Side-chain replacements in a minibinder against a Salipaludibacillus DUF4238 domain-containing protein

Target sequence: MNGRRAEFLIDLQKIKAQKQKKINDIFADLYEWMFIYLQTETNLREKVRAKQLFRHKLDLNKEEVLDNDLQVHLEHWLLLDYVTVAGSRLFDIFVRTKQEKMSKEMLELSGILMLVHFEPVKVIDVEKEVVTYDTLFGDNTDLFQASPFLFSVDVRPEQLALIRTATIGFERKIIGPSIVIDPSFESEVAGIFKDVHDQGYHVWRRYFKEYGIDMLKYRKKT

Starting binder, 90 residues: MKSFDEMSDREFAIYLLRQFLRNNPDPTTEEMREFLKFLKGLGLSSEDNPELRDLADRADDMDEEELYREFRKLLREYEDDDDFDDFFRN

The site centres on the target's helical stretch from Lys104 to Leu115, which offers both charged and hydrophobic side chains. The binder's first helix lies along it and reaches the backbone of target Thr167 and Gly169. Its second helix covers target Leu107, Gly111, Met114 and Leu115, while the loop between the two approaches target Tyr201, His202 and Arg205. All structures and binding outcomes here are computer predictions, not measurements. Each mutant is made from the best design so far, the incumbent, and compared with it.

1. F12M/L42Y. Binder Phe12, in the first helix, rests on target Lys104 and Leu107, and Leu42, in the second, on target Gln99 and Leu107. Predicted affinity for this mutant goes down sharply. No reliable pose emerges, so there are no new contacts to interpret. Disturbing the packing around Leu107 from both helices is a plausible cause.

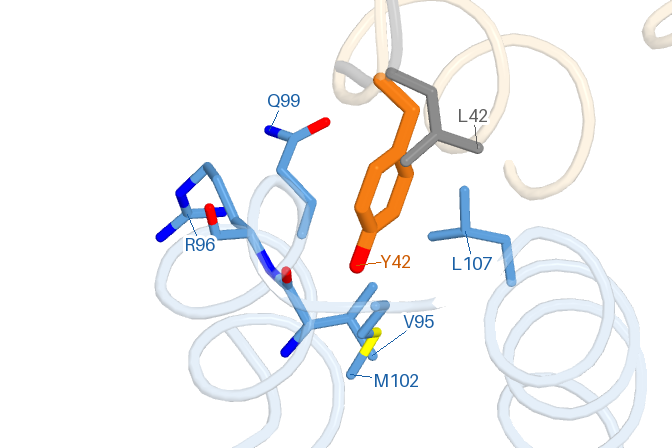
L42Y laid onto the earlier pose near target Gln99 and Leu107, with the old side chain gray, the new one orange and target residues blue. Dashes in these pictures mark polar contacts in a single prediction; the text goes by what most predictions agree on, which may be fewer bonds.

2. F4W/F12K. Binder Phe4, in the N-terminal loop, lies against target Lys104 and Glu105 and hydrogen-bonds to Lys104 through its backbone; Phe12 touches Lys104 and Leu107. Modelled binding deteriorates. Trp4 settles on Lys104 and Leu107, but Lys12 finds no lasting partner. Putting a positive charge in place of a ring beside a target lysine probably costs more than the packing gained elsewhere repays.

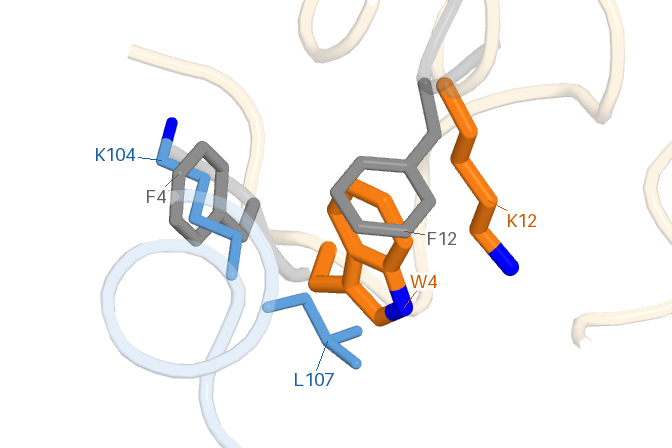
F4W/F12K beside target Lys104 and Leu107, with the old binder laid onto the new pose.

3. L16E/E31D. Binder Leu16, in the first helix, leans on target Glu108; Glu31, in the second, touches target Leu115 and forms a salt bridge with Arg205. Here, computed binding suffers badly, and the binder cannot be placed with confidence. I suspect repulsion between the new Glu16 and Glu108, though this pair does not isolate it.

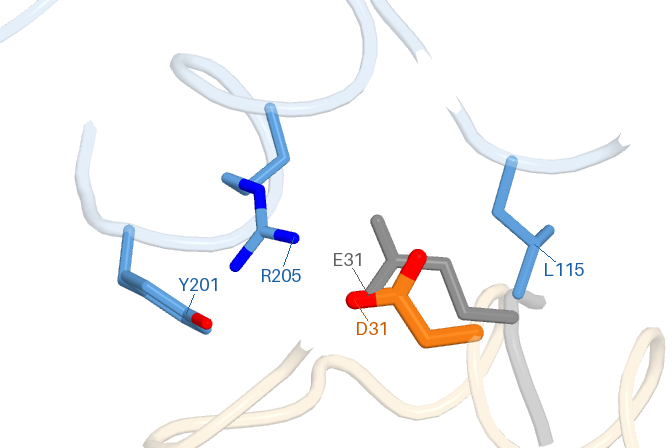
E31D laid onto the earlier pose near target Leu115, Tyr201 and Arg205.

4. F20L/R22Y/L42F. In the binder's first helix, Phe20 covers target Leu115 and Arg22 hydrogen-bonds to the target backbone at Gly169; Leu42 sits on Gln99 and Leu107. Carrying these replacements, the binder is predicted to bind far worse than the incumbent. The pose is too uncertain to say whether the smaller residue at 20, the missing arginine or the bulkier residue at 42 is responsible.

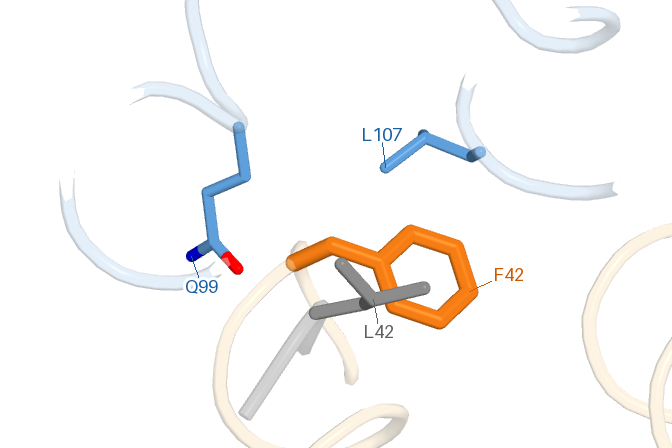
L42F with target Gln99 and Leu107.

5. E30S/E31N/L42N. Along the binder's second helix, Glu30 grazes target Arg206, Glu31 engages Leu115 and Arg205, and Leu42 meets Gln99 and Leu107. The combination severely compromises predicted affinity. Ser30 makes no stable contact, Asn31 has only a hydrogen bond to Arg205, and Asn42 keeps Gln99 but loses Leu107. Giving up a salt bridge along with packing on those target leucines is the likely problem.

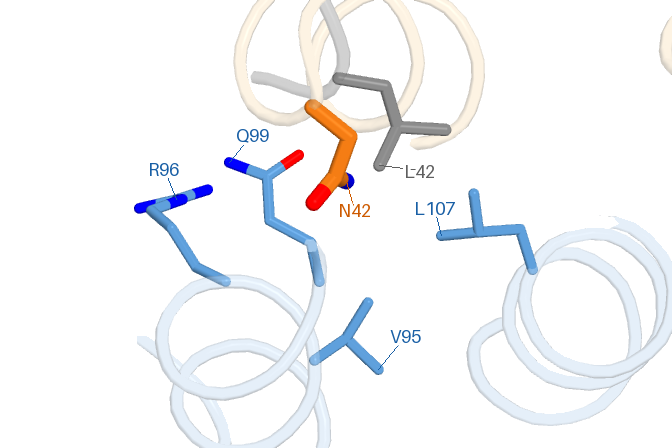
L42N among target Val95, Arg96, Gln99 and Leu107.

6. N23L/E34L/L42M. Binder Asn23, at the end of the first helix, touches target Ile112 and hydrogen-bonds to the backbone of Thr167. In the second, Glu34 pairs with target Arg89 close to the like-charged Asp92, and Leu42 covers Gln99 and Leu107. Predicted affinity goes down steeply, with no dependable pose. Leucine side chains can supply neither the hydrogen bond nor the salt bridge, which may contribute.

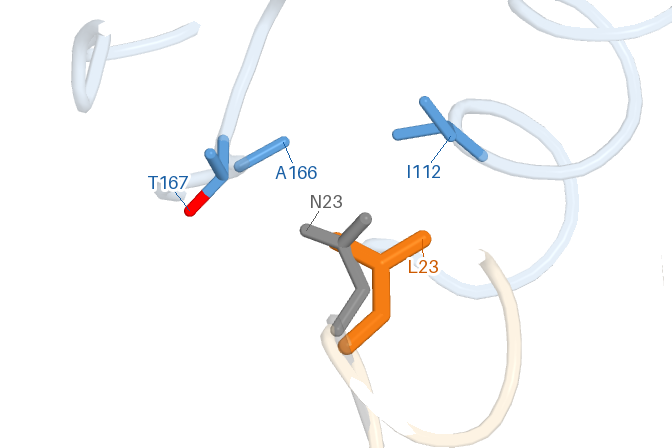
N23L laid onto the earlier pose near target Ile112, Ala166 and Thr167.

7. N23Q/L44F. Binder Asn23 contacts target Ile112 and Thr167, whereas Leu44, in a loop, has no persistent contact with the target. Modelled binding deteriorates greatly, and no trustworthy pose is available to explain it. The longer amide may fit poorly in this setting, or Phe44 may disturb the binder's own packing.

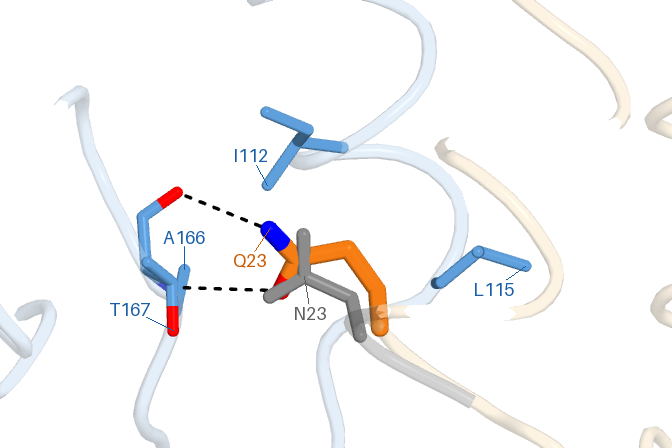
N23Q with target Ile112, Leu115, Ala166 and Thr167.

8. M7H/E30R/L42M. Binder Met7, in the N-terminal loop, hydrogen-bonds through its backbone to target Lys104; Glu30 brushes Arg206, and Leu42 rests on Gln99 and Leu107. Computed binding suffers heavily, and the placement is again uncertain. Arg30 could be repelled by target Arg206, but L42M, shared with mutant 6, is also a suspect.

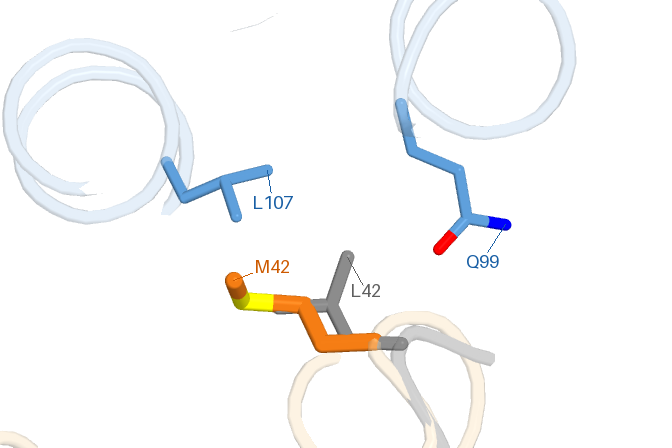
L42M laid onto the earlier pose beside target Gln99 and Leu107.

9. F4L/N23L. Binder Phe4 lies on target Lys104 and Glu105, and Asn23 spans Ile112 and the Thr167 backbone. With these replacements, the binder is expected to bind far worse than the incumbent, which is still the starting design. There is no convincing pose, but N23L has now appeared in two large predicted losses, suggesting that position 23 needs a hydrogen-bonding side chain.

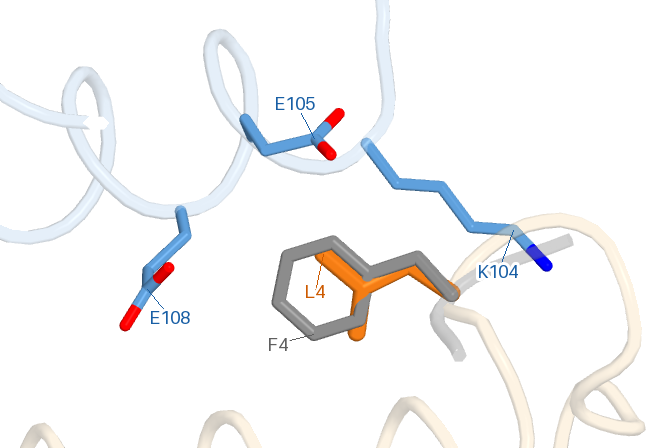
F4L laid onto the earlier pose near target Lys104, Glu105 and Glu108.

10. N23Q/N24Q/D26N. Binder Asn23 meets target Ile112 and Thr167. In the following loop, Asn24 skims target Leu115 and Arg205, while Asp26 lies against Tyr201 and bonds to it through its own backbone. These replacements boost predicted affinity, and the mutant becomes the incumbent. Gln23 nestles against Ile112, Leu115 and Ala166 and hydrogen-bonds to the target backbone at Thr165 and Thr167. Gln24 rests on Arg205, the backbone bond of Asn26 moves to Arg205, and binder Glu30 gains a salt bridge with Arg206. The longer amides seem to reach further into the site. Since N23Q also appears in mutant 7, either it needs these neighbours or L44F was the trouble there.

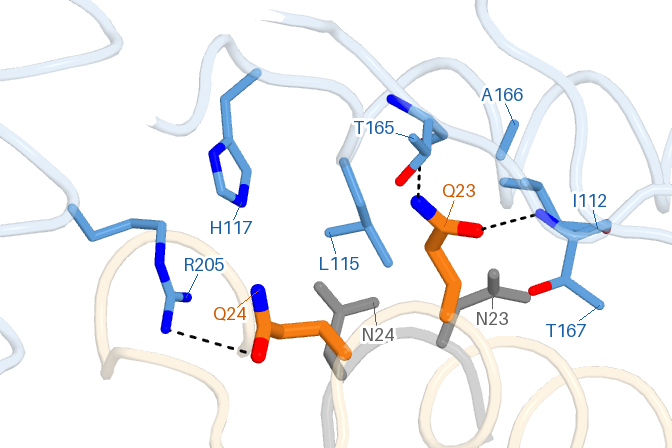
N23Q/N24Q with target Ile112, Leu115, Thr165, Thr167 and Arg205.

11. E31Q/E34Q/L42V. Binder Glu31 touches target Leu115 and pairs with Arg205, Glu34 pairs with Arg89, and Leu42 covers Gln99 and Leu107. Predicted affinity goes down by a wide margin, leaving no reliable pose. Neutral glutamines cannot form salt bridges, and valine is shorter and less suited to a helix than leucine; either effect could matter.

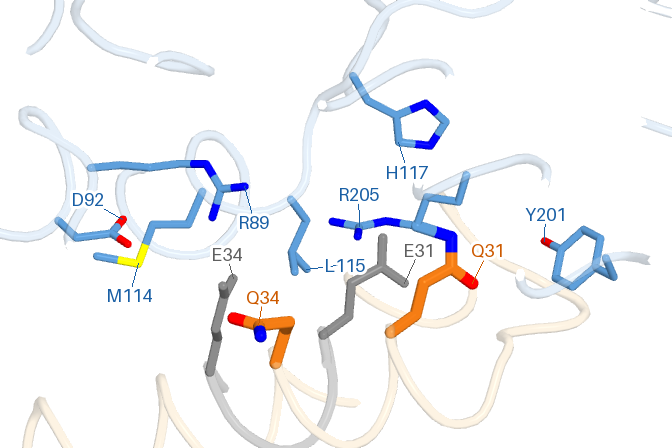
E31Q/E34Q with target Arg89, Asp92, Leu115 and Arg205.

12. F4L/E30F. Binder Phe4 sits on target Lys104 and Glu105, and Glu30 is paired with Arg206. Modelled binding remains comparable, so the incumbent stays. Leu4 keeps the old contacts, and Phe30 moves onto target Lys209. Binder Gln23 loses touch with Leu115 and Thr165, and binder Asp5 comes near the like-charged Glu105. The Arg206 salt bridge looks dispensable, and the tolerance of Leu4 points toward N23L in mutant 9, although the background differs.

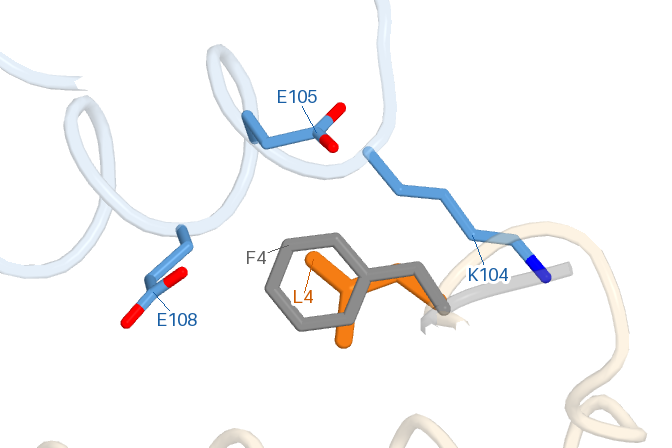
F4L with target Lys104, Glu105 and Glu108.

13. F12Q/F87Y/N90E. Binder Phe12 covers target Lys104 and Leu107. In the binder's tail, Phe87 grazes target Lys19 and Phe170, and Asn90 rests on Phe170. This set greatly compromises predicted affinity. Gln12 hardly reaches Lys104, and binder Phe4 loses its bond to Lys104 and its contact with Glu105. Tyr87 and its neighbour Phe88 settle on Lys19, while Glu90 only skims target Lys16 and Phe170. Removing the Phe12 ring probably loosens this end of the interface, consistent with mutants 1 and 2.

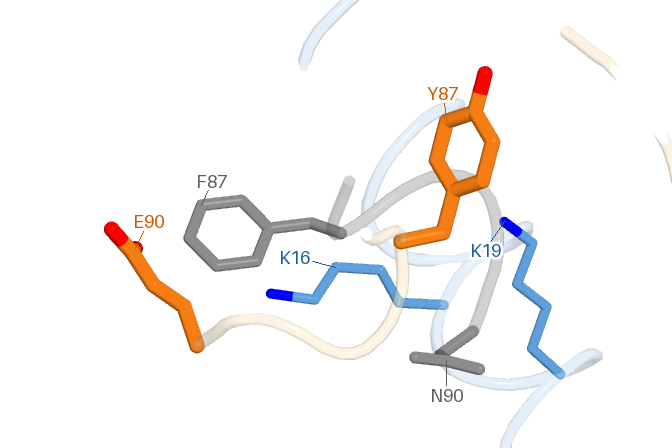
F87Y/N90E near target Lys16 and Lys19, with the old binder laid onto the new pose.

14. F4Y/F35Y. Binder Phe4 touches target Lys104 and Glu105, while Phe35, in the second helix, has no regular target partner. Computed binding improves, and both replacements are carried forward. Tyr4 keeps its earlier contacts and adds packing and a hydrogen bond with target Glu108; Tyr35 now lies against target Gly111 and Leu115. Adding hydroxyls apparently extends the rings' reach without sacrificing packing, though neither replacement can take the credit alone.

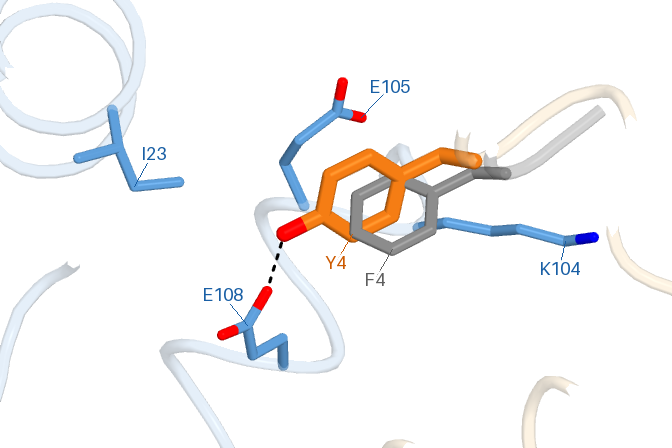
F4Y with target Ile23, Lys104, Glu105 and Glu108.

15. E31D/E34R. Binder Glu31 lies on target Leu115 and pairs with Arg205, and Glu34 pairs with Arg89. Carrying both replacements, the binder is predicted to bind like the incumbent, which is retained. Asp31 keeps Leu115 and the Arg205 bridge and adds a bridge to target Lys209. Arg34 pairs with target Asp92 and hydrogen-bonds to the Met114 backbone, but sits against the like-charged Arg89. Binder Glu30 switches from Arg206 to Arg89, so the charges seem to compensate by changing partners. The tolerance of Asp31 here also makes L16E the likelier cause in mutant 3.

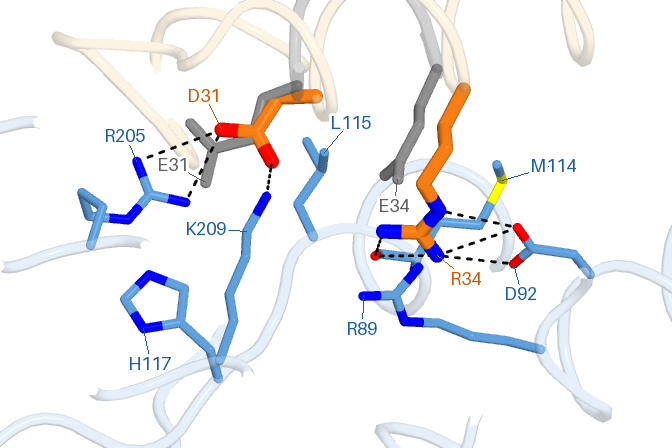
E31D/E34R with target Arg89, Asp92, Met114, Arg205 and Lys209.

The best design is mutant 14, which carries F4Y/N23Q/N24Q/D26N/F35Y. It is predicted to bind far better than the start, and its interface is modelled with confidence.

Final sequence: MKSYDEMSDREFAIYLLRQFLRQQPNPTTEEMREYLKFLKGLGLSSEDNPELRDLADRADDMDEEELYREFRKLLREYEDDDDFDDFFRN

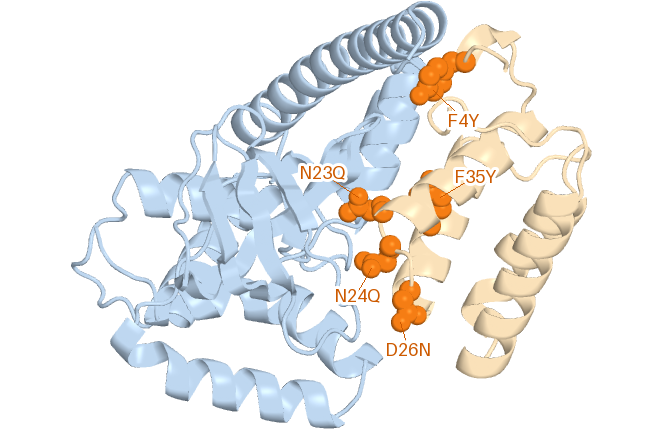
The whole final complex, with the target pale blue, the binder pale orange and the side chains that differ from the start as orange spheres.

The predictions favor hydrophobic cover along the target's central helix: binder Phe12 and Leu42 around target Leu107, and binder Phe20, Tyr35 and Phe38 over the patch formed by Gly111, Met114 and Leu115. Around that core they favor polar groups with reach. These are binder Tyr4 toward target Glu108, and Gln23 and Gln24, accompanied by Asn26, toward the target's Thr165 to Thr167 strand and Arg205. An acid at binder position 31, either Glu or Asp, suits Arg205, whereas positions 30 and 34 can accept quite different side chains.

The clearest thing to avoid is replacing binder Phe12 or Leu42. Every mutant that does so loses predicted affinity, although each carries other replacements too. With the same caveat, the predictions argue against an acid at binder position 16 facing target Glu108, a leucine at 23 and a neutral amide at 31.